Target, the RNA-binding protein KhpA from Bacillota: MNEIVEYIAKVLVAKPEDVEVITEQNDGIVDIKLLVNSEDMGKVIGKQGKIANSIRSILKACAIKEQKKVNLVIDSK
Starting binder, a nanobody (VHH): QVQLQESGGGLVQAGGSLRLSCAVSGIIVSKIEMYWYRQAPGKQRELVAIITVSKKTYYADSAKGRFTISRDNTKNTVYLQMDNLKPEDTAVYYCNAQYGLDDYWGQGTQVTVSS

The predicted pose of the binder on its target:
């Protein structure tokens, strides 16, 4: 799951070297934090928030398949 | 039970200020990304401001330098301070919470800026 988030973020941003994905997993709960350069926040969120919603939709599908609960937080460095 | 309730909209003269509030229940605002959007008549809804879990802020170009997003964790409330308002800022303003993999919306508050 974190590899998908990292791949998508690196494709979208101007500074892919600043992309970091931090994952914690406890008892079937996966907490994912996506960090990007502050100037890239708009690229990951997208106009109208549609890009971030698409990332979350992909994660929902992965979470169902893996029978896990997933959270995603998007923040900047 | 997640509820977002915007307030603080109204009619204001150009150059004036308003502070919008978004009271949140069912989610702790310090643990989620909080957003302000706006939608003018006949236009698509657009992002205005973001406050992240770490309290970092992001603004659309149209809002930068004039609007300030903030949050009060003790009141579980997010604010949008809008200064130097222009007629182009006339819209319904919505707060939005992104929690887990779901999003939640308030009903919106009308802001009208007259010249």
């Amino acid at each position: 799951m974190n590899e998908i988030v990292e791949y998508i973020a690196k494709v979208l941003v101007a500074k892919p070297e600043d992309v970091e994905v931090i994952t914690e997993q406890n008892d079937g709960i996966v907490d994912i934090k996506l960090l990007v350069n502050s100037e890239d926040m708009g690229k990951v969120i997208g106009k109208q928030g549609k890009i971030a919603n698409s990332i979350r939709s992909i994660l929902k599908a992965c979470a169902i398949k893996e029978q896990k609960k997933v959270n995603l937080v998007i923040d900047s460095k | 039970q997640v509820q977002l309730q915007e307030s603080g909209g109204g009619l204001v003269q150009a150059g004036g200020s308003l502070r919008l509030s978004c009271a949140v229940s069912g989610i702790i605002v310090s643990k989620i990304e909080m957003y302000w959007y706006r939608q003018a008549p006949g236009k698509q809804r657009e992002l205005v401001a973001i406050i992240t879990v770490s309290k970092k802020t992001y603004y659309a170009d149209s809002a930068k330098g004039r609007f300030t997003i903030s949050r009060d964790n003790t009141k579980n409330t997010v604010y949008l301070q809008m200064d130097n308002l222009k007629p182009e800022d006339t819209a319904v303003y919505y707060c939005n919470a992104q929690y887990g993999l779901d999003d939640y919306w308030g009903q919106g508050t009308q802001v009208t800026v007259s010249s």

Residues are numbered sequentially along each chain as shown, so the nanobody numbers may differ from standard antibody schemes. KhpA is a small RNA-binding protein of the KH-domain family. Everything said here about structure and binding comes from computational prediction; nothing was measured in the laboratory.

The site on KhpA combined several surfaces. Helices supplied nonpolar Met41, Ile45 and Leu59, along with Gly42 and the positively charged Arg56 and Lys60. A strand ran from Val70 to Ser76, with the acidic Asp75 near its end, and Gln48 sat in a loop. In the starting model, the nanobody's Glu33 (CDR1) formed a salt bridge with target Arg56, and its Asp102 (CDR3) formed another with target Lys60. Nanobody Leu101 (CDR3) lay against Arg56, Leu59, Lys60 and Val70, while CDR2 covered Asp75 and its neighbors. Each step below made one change to the best design so far, called the baseline.

## Step 1: T52R

This change replaced Thr52, in CDR2 of the nanobody, with arginine. The variant ranked far lower than the baseline, which stayed as it was. Thr52 had hydrogen-bonded to the target's Asp75 and rested against it. Arg52 could not be placed with confidence, so its contacts are unknown. A positive charge near an acidic residue might have been expected to help, and the contacts do not explain why it did not.

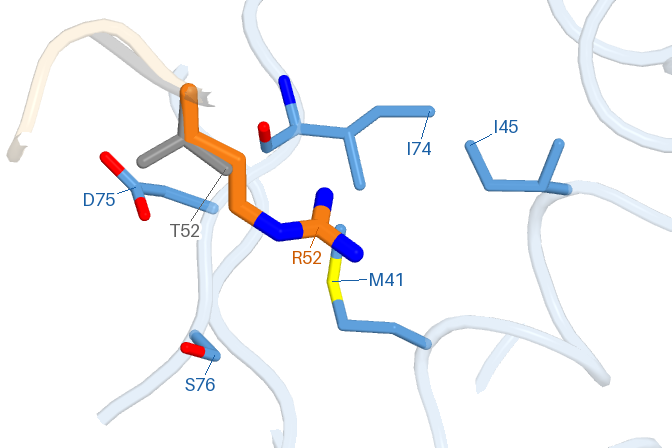
Close-up of T52R laid onto the earlier design's pose, with the old side chain in gray, the new one in orange and target residues Met41, Ile45, Ile74, Asp75 and Ser76 in blue. Here and below, any dashes link polar atoms that lie close in one sampled model; a bond that most other predictions lack is treated as absent in the text.

## Step 2: T52F

The same CDR2 position now received phenylalanine. This variant ranked higher and became the new baseline. The threonine's hydrogen bond to Asp75 was gone, and Phe52 instead lay against the target's Met41 and Ile45. A likely reason is that a large nonpolar ring suits these nonpolar side chains. Other contacts shifted too: nanobody Tyr35 gained a hydrogen bond to Arg56 but no longer packed against Ile45, and the backbone of nanobody Leu47 now hydrogen-bonded to Gln48, while Gln44 lost its own bond to that residue.

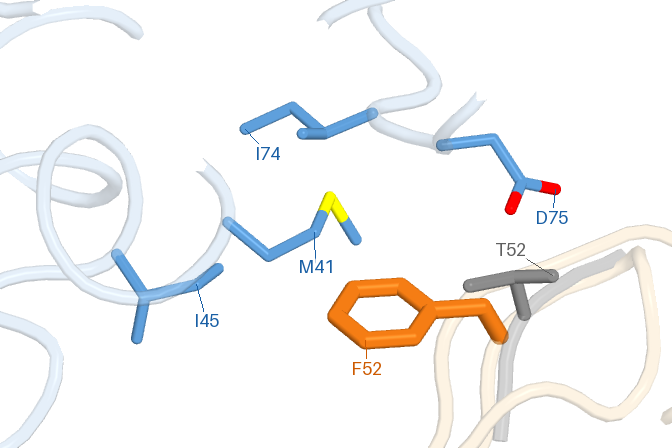
Close-up of T52F with target residues Met41, Ile45, Ile74 and Asp75.

## Step 3: S54L

Ser54, also in CDR2, became leucine. The modelled interface deteriorated severely, and the baseline was kept. Ser54 had held Asp75 of the target through hydrogen bonds from both its backbone and its side chain. Leu54 kept only packing against Asp75, although nearby Phe52 gained contact with Ile74. Leucine's side chain cannot hydrogen-bond, which probably makes it a poor partner for a charged aspartate.

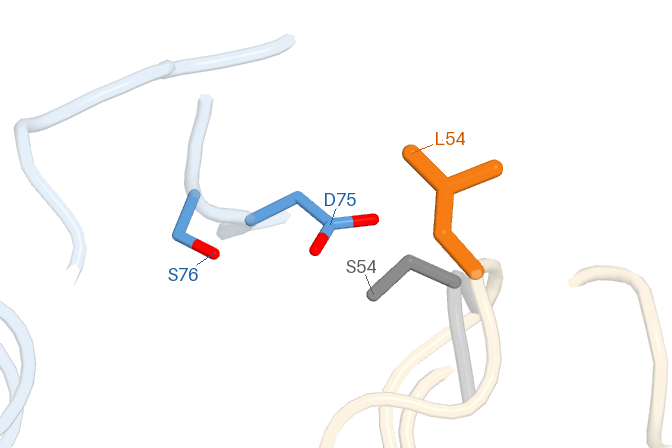
Close-up of S54L with target residues Asp75 and Ser76.

## Step 4: V53P

Here Val53, between Phe52 and Ser54 in CDR2, was replaced by proline. The change outperformed the baseline in silico and was carried forward. Val53 had touched the target's Val73; Pro53 touched both Val73 and Asp75. Phe52 also reached Ile74 and Asp75, and Glu33 regained contact with Val73. Proline is more rigid than valine and may have helped hold the loop in a favorable shape, though the contacts alone cannot establish that.

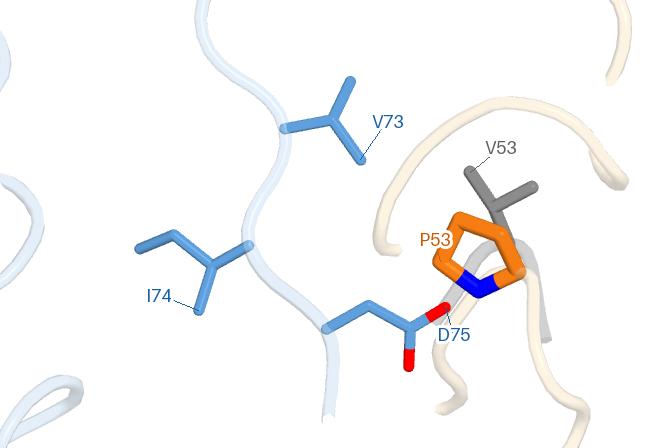
Close-up of V53P with target residues Val73, Ile74 and Asp75.

## Step 5: Y99I

The change swapped Tyr99, in CDR3, for isoleucine. It was predicted to bind worse than the baseline and was not kept. Tyr99 had rested against the target's Asn71, whereas Ile99 made only slight contact with it. Elsewhere, nanobody Tyr58 gained packing against Ile45, which evidently did not compensate. The smaller isoleucine, lacking an aromatic ring, probably covers Asn71 less well.

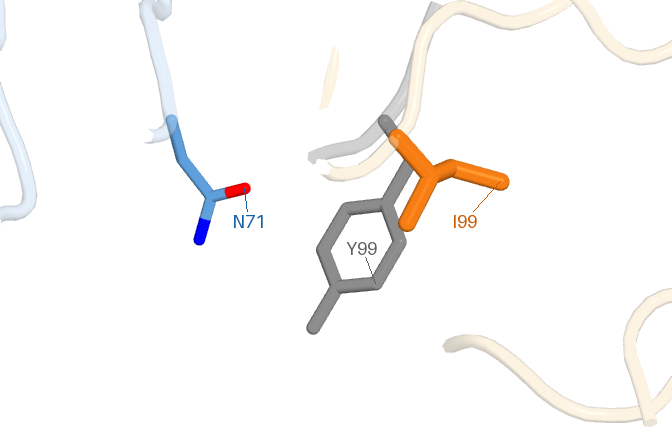
Close-up of Y99I with target residue Asn71.

## Step 6: I32V

In CDR1, Ile32 was shortened to valine. The variant ranked about level with the baseline, which remained in place. Ile32 had only grazed the target's Val73, and Val32 made no lasting contact. The two side chains are similarly nonpolar, and the original had little contact to lose, so a small effect is unsurprising.

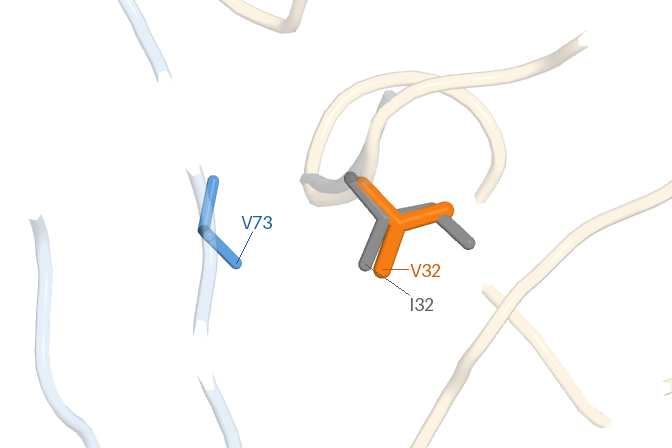
Close-up of I32V with target residue Val73.

## Step 7: G100L

Gly100, in CDR3, became leucine. The modelled interface improved, and this variant became the new baseline. Glycine had contributed a backbone hydrogen bond to Asn71 of the target. Leu100 kept that bond and added a side chain that lay against Ile29. The gain plausibly comes from this new contact between nonpolar side chains, made without giving up the backbone bond.

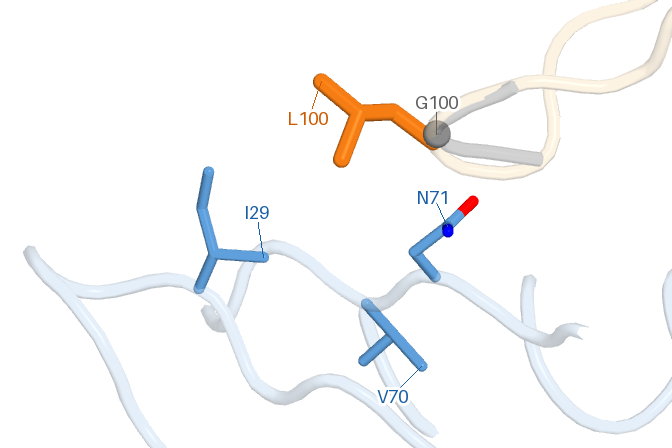
Close-up of G100L with target residues Ile29, Val70 and Asn71.

## Step 8: Y35Q

This change put glutamine in place of Tyr35 in CDR1. It ranked lower, leaving the baseline unchanged. By this stage Tyr35 made only light contact with the target's Ile45, Ala52 and Arg56, and Gln35 held no steady contact at all. Hydrogen bonds from Tyr37 to the backbone of Gln48 and from Gln98 to Asn53 also disappeared, while Tyr58 gained packing against Ile45. Losing the large aromatic side chain may have disturbed its surroundings, but the direct contacts were too slight to settle the matter.

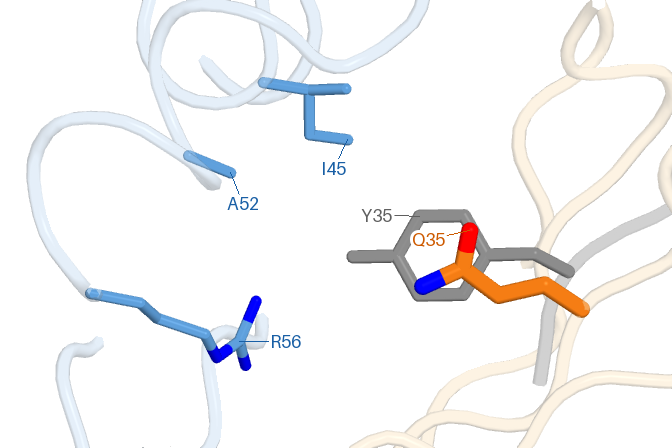
Close-up of Y35Q with target residues Ile45, Ala52 and Arg56.

## Step 9: Y35F

At the same position, phenylalanine kept the ring but removed the hydroxyl group. It too underperformed the baseline in silico and was set aside. Phe35 lost the light contacts with Ile45, Ala52 and Arg56, and Tyr37 again lost its hydrogen bond to the backbone of Gln48. An aromatic ring alone was therefore not enough here; the polar hydroxyl probably matters as well.

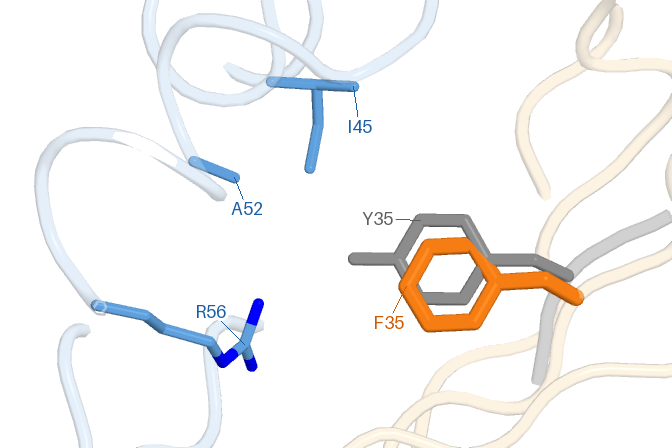
Close-up of Y35F with target residues Ile45, Ala52 and Arg56.

## Step 10: K56H

Lys56, toward the end of CDR2, was changed to histidine. The prediction was essentially unchanged, and the baseline stood. Lys56 had only skimmed the target's Ser38 and Ser76, while His56 packed against both. This firmer contact brought no clear benefit, and the contacts do not show why.

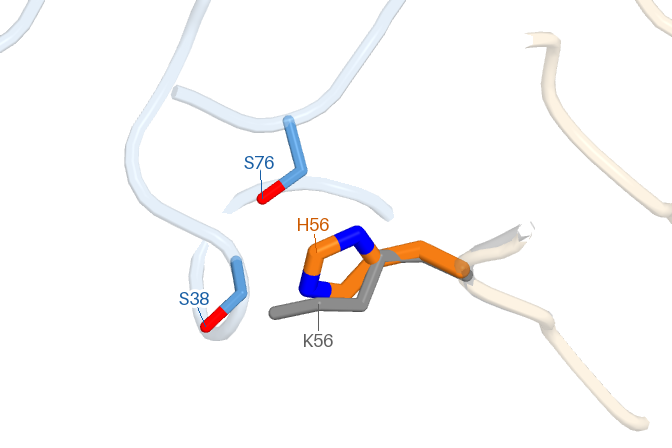
Close-up of K56H with target residues Ser38 and Ser76.

## Step 11: Q98F

In CDR3, Gln98 gave way to phenylalanine. The two designs ranked about equally, so the baseline was retained. Gln98 had hydrogen-bonded to the target's Asn53 and Arg56 and packed against Arg56. Phe98 lost the hydrogen bonds but packed against both residues. Aromatic packing may roughly have offset the lost polar contacts.

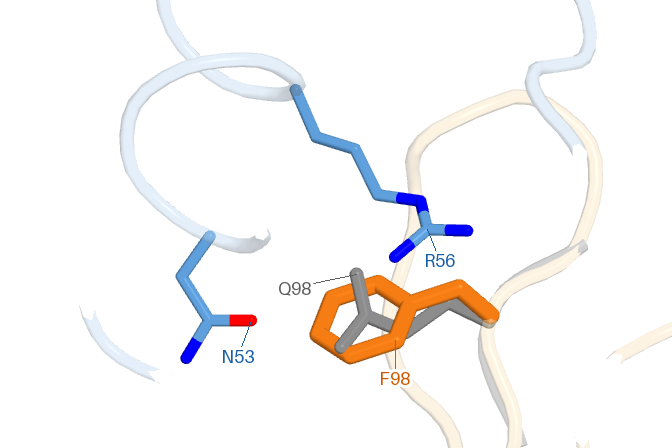
Close-up of Q98F with target residues Asn53 and Arg56.

## Step 12: K56Y

Position 56 was revisited, this time with tyrosine. There was again no meaningful difference in rank, and the baseline continued. Tyr56 packed against the target's Ser38, Met41 and Ser76 and hydrogen-bonded to the backbone of Ser38. Meanwhile, Tyr37 lost its hydrogen bond to the backbone of Gln48. That loss may have offset some of the gain, but the contacts cannot confirm it. They do show that losing the Tyr37 bond need not lower a design's rank.

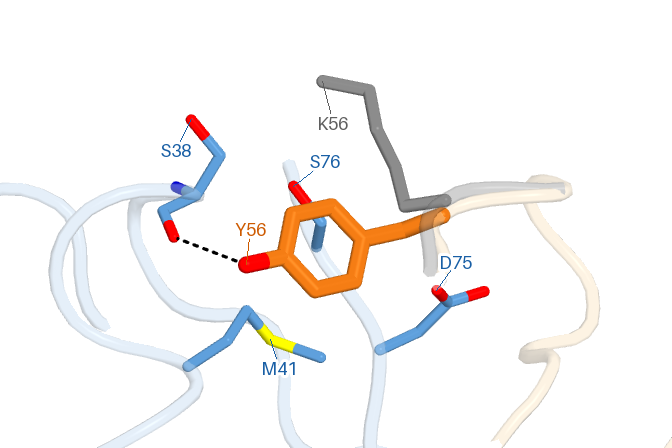
Close-up of K56Y with target residues Ser38, Met41, Asp75 and Ser76.

## Step 13: D102E

Asp102, in CDR3, was lengthened to glutamate. The variant performed on a par with the baseline, which was kept. Both side chains formed a salt bridge with Lys60 of the target. The shared negative charge is the likely reason that the extra length made little difference.

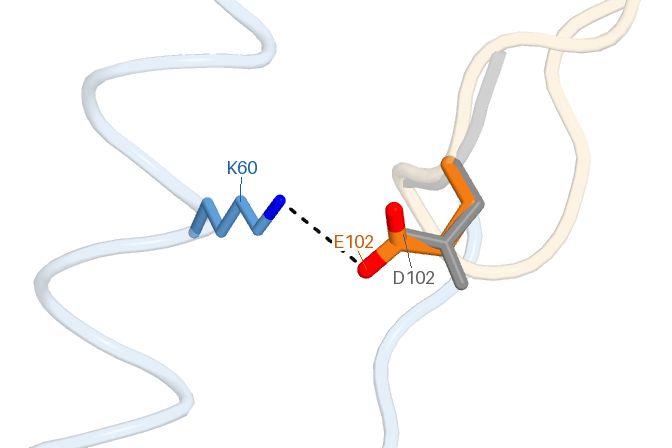
Close-up of D102E with target residue Lys60.

## Step 14: E33G

Glu33, in CDR1, was cut back to glycine. The variant was predicted to bind far worse, and the baseline remained. Glu33 had formed a salt bridge with the target's Arg56, hydrogen-bonded to the backbone of Ile74 and packed against Val73 and Ile74. Gly33 made no steady contact. Glycine has no side chain with which to replace the charge or the packing, which probably accounts for much of the drop. Tyr37's bond to the backbone of Gln48 and Phe52's contact with Asp75 were lost as well.

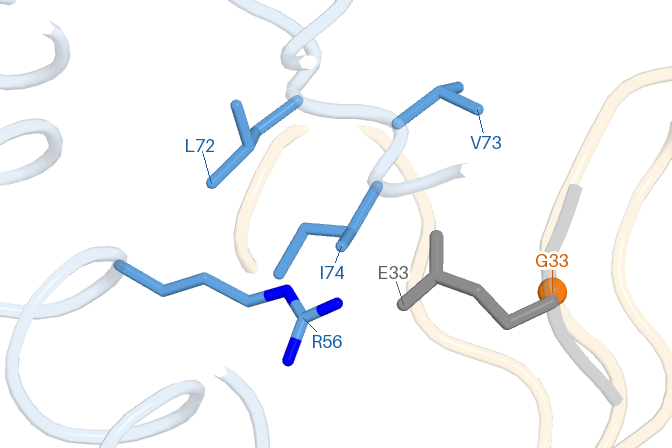
Close-up of E33G with target residues Arg56, Leu72, Val73 and Ile74.

## Step 15: L100M

Leu100, introduced in CDR3 at step 7, was exchanged for methionine. The result was a near tie, and the baseline kept leucine. Met100 preserved the backbone hydrogen bond to Asn71 and the contact with Ile29, while also touching Lys69, Val70 and Asn71. Both side chains are sizable and nonpolar, which may be why they ranked alike. Broader contact did not bring a higher rank.

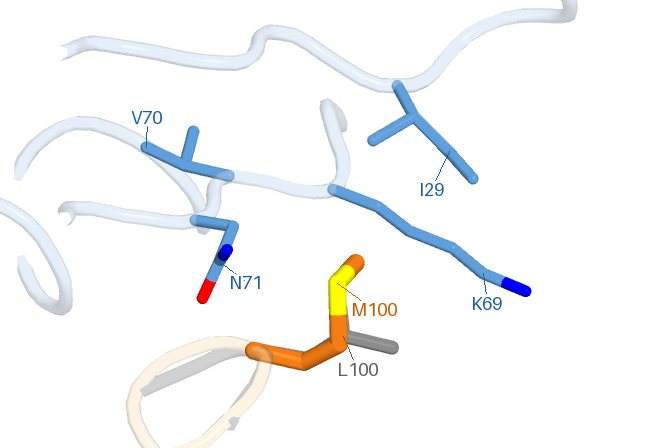
Close-up of L100M with target residues Ile29, Lys69, Val70 and Asn71.

## Step 16: K31D

Lys31, in CDR1, became aspartate, reversing its charge. The ranking hardly moved, and the baseline was unaffected. Both residues only brushed the target's Val73. With so little contact on either side of the change, even a reversed charge had little visible effect.

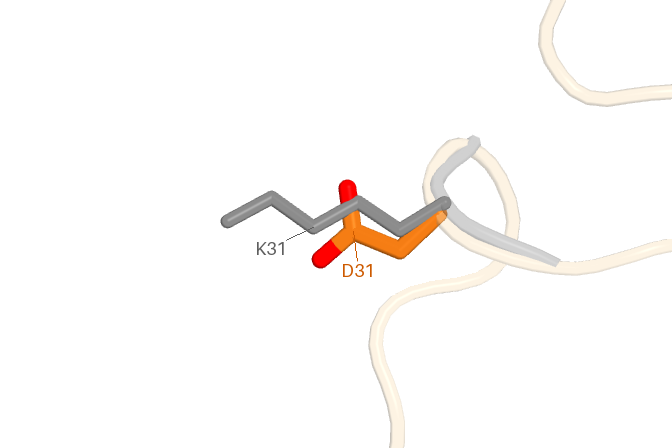
Close-up of K31D, with no target residue close enough to be drawn.

## Step 17: Q98Y

Gln98 was changed again, now to tyrosine. It ranked about the same as the baseline, which was not replaced. Tyr98 kept the hydrogen bond to the target's Asn53 and packed against Asn53 and Arg56, but lost the hydrogen bond to Arg56. As with phenylalanine, a mix of gained packing and lost polar contact may explain the balance.

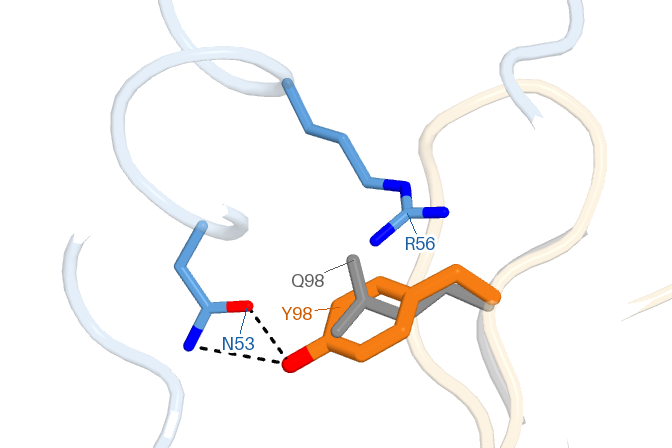
Close-up of Q98Y with target residues Asn53 and Arg56.

## Step 18: Y58L

Tyr58, near the end of CDR2, was replaced by leucine. The variant ranked higher and became the new baseline. Tyr58 had lain against the target's Gly42, while Leu58 lay against Met41. The likely advantage is the match between nonpolar leucine and nonpolar methionine.

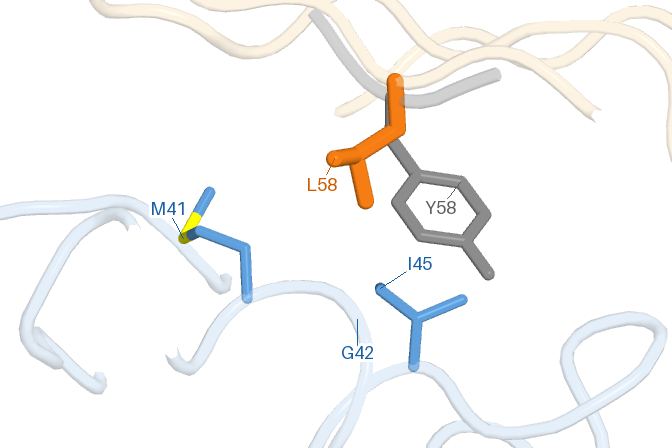
Close-up of Y58L with target residues Met41, Gly42 and Ile45.

## The final design

The overall best design carried T52F + V53P + G100L + Y58L and ranked far higher than the starting nanobody. Its interface was modelled with confidence.

Final nanobody: QVQLQESGGGLVQAGGSLRLSCAVSGIIVSKIEMYWYRQAPGKQRELVAIIFPSKKTLYADSAKGRFTISRDNTKNTVYLQMDNLKPEDTAVYYCNAQYLLDDYWGQGTQVTVSS

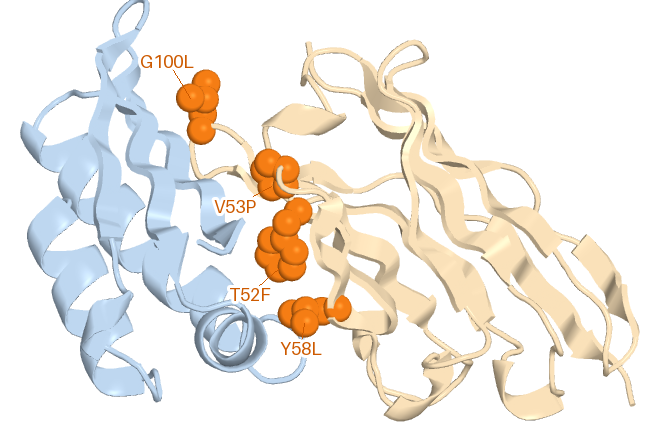
The whole final complex, with the target in pale blue, the binder in pale orange and the side chains that differ from the start shown as orange spheres.

## What this target wants from a binder

The predictions favored a nonpolar CDR2 surface over KhpA's Met41 and Ile45. Phenylalanine at nanobody position 52 and leucine at 58 suited it, while arginine at 52 was strongly disfavored. Beside this patch, Asp75 called for a polar partner: Ser54 should stay, since leucine there was very costly. Proline at 53 was favored over valine, though the reason is less certain.

Charge mattered at the other end of the site. Glu33 should be kept for Arg56 and the backbone of Ile74, as glycine ranked far lower. Position 102 needs an acid facing Lys60, and aspartate and glutamate served equally well.

In CDR3, a sizable nonpolar side chain at 100 suited Ile29, with leucine and methionine about even. Tyr99 was preferred over isoleucine against Asn71. Tyr35 is also worth keeping, even though its direct contacts were slight and the reason remains uncertain.

Positions 31, 32, 56 and 98 tolerated the substitutions tried, leaving them open to other design needs. What the predictions advise against is removing the charge at 33, putting a nonpolar side chain at 54, or assuming that more contact always means a better design.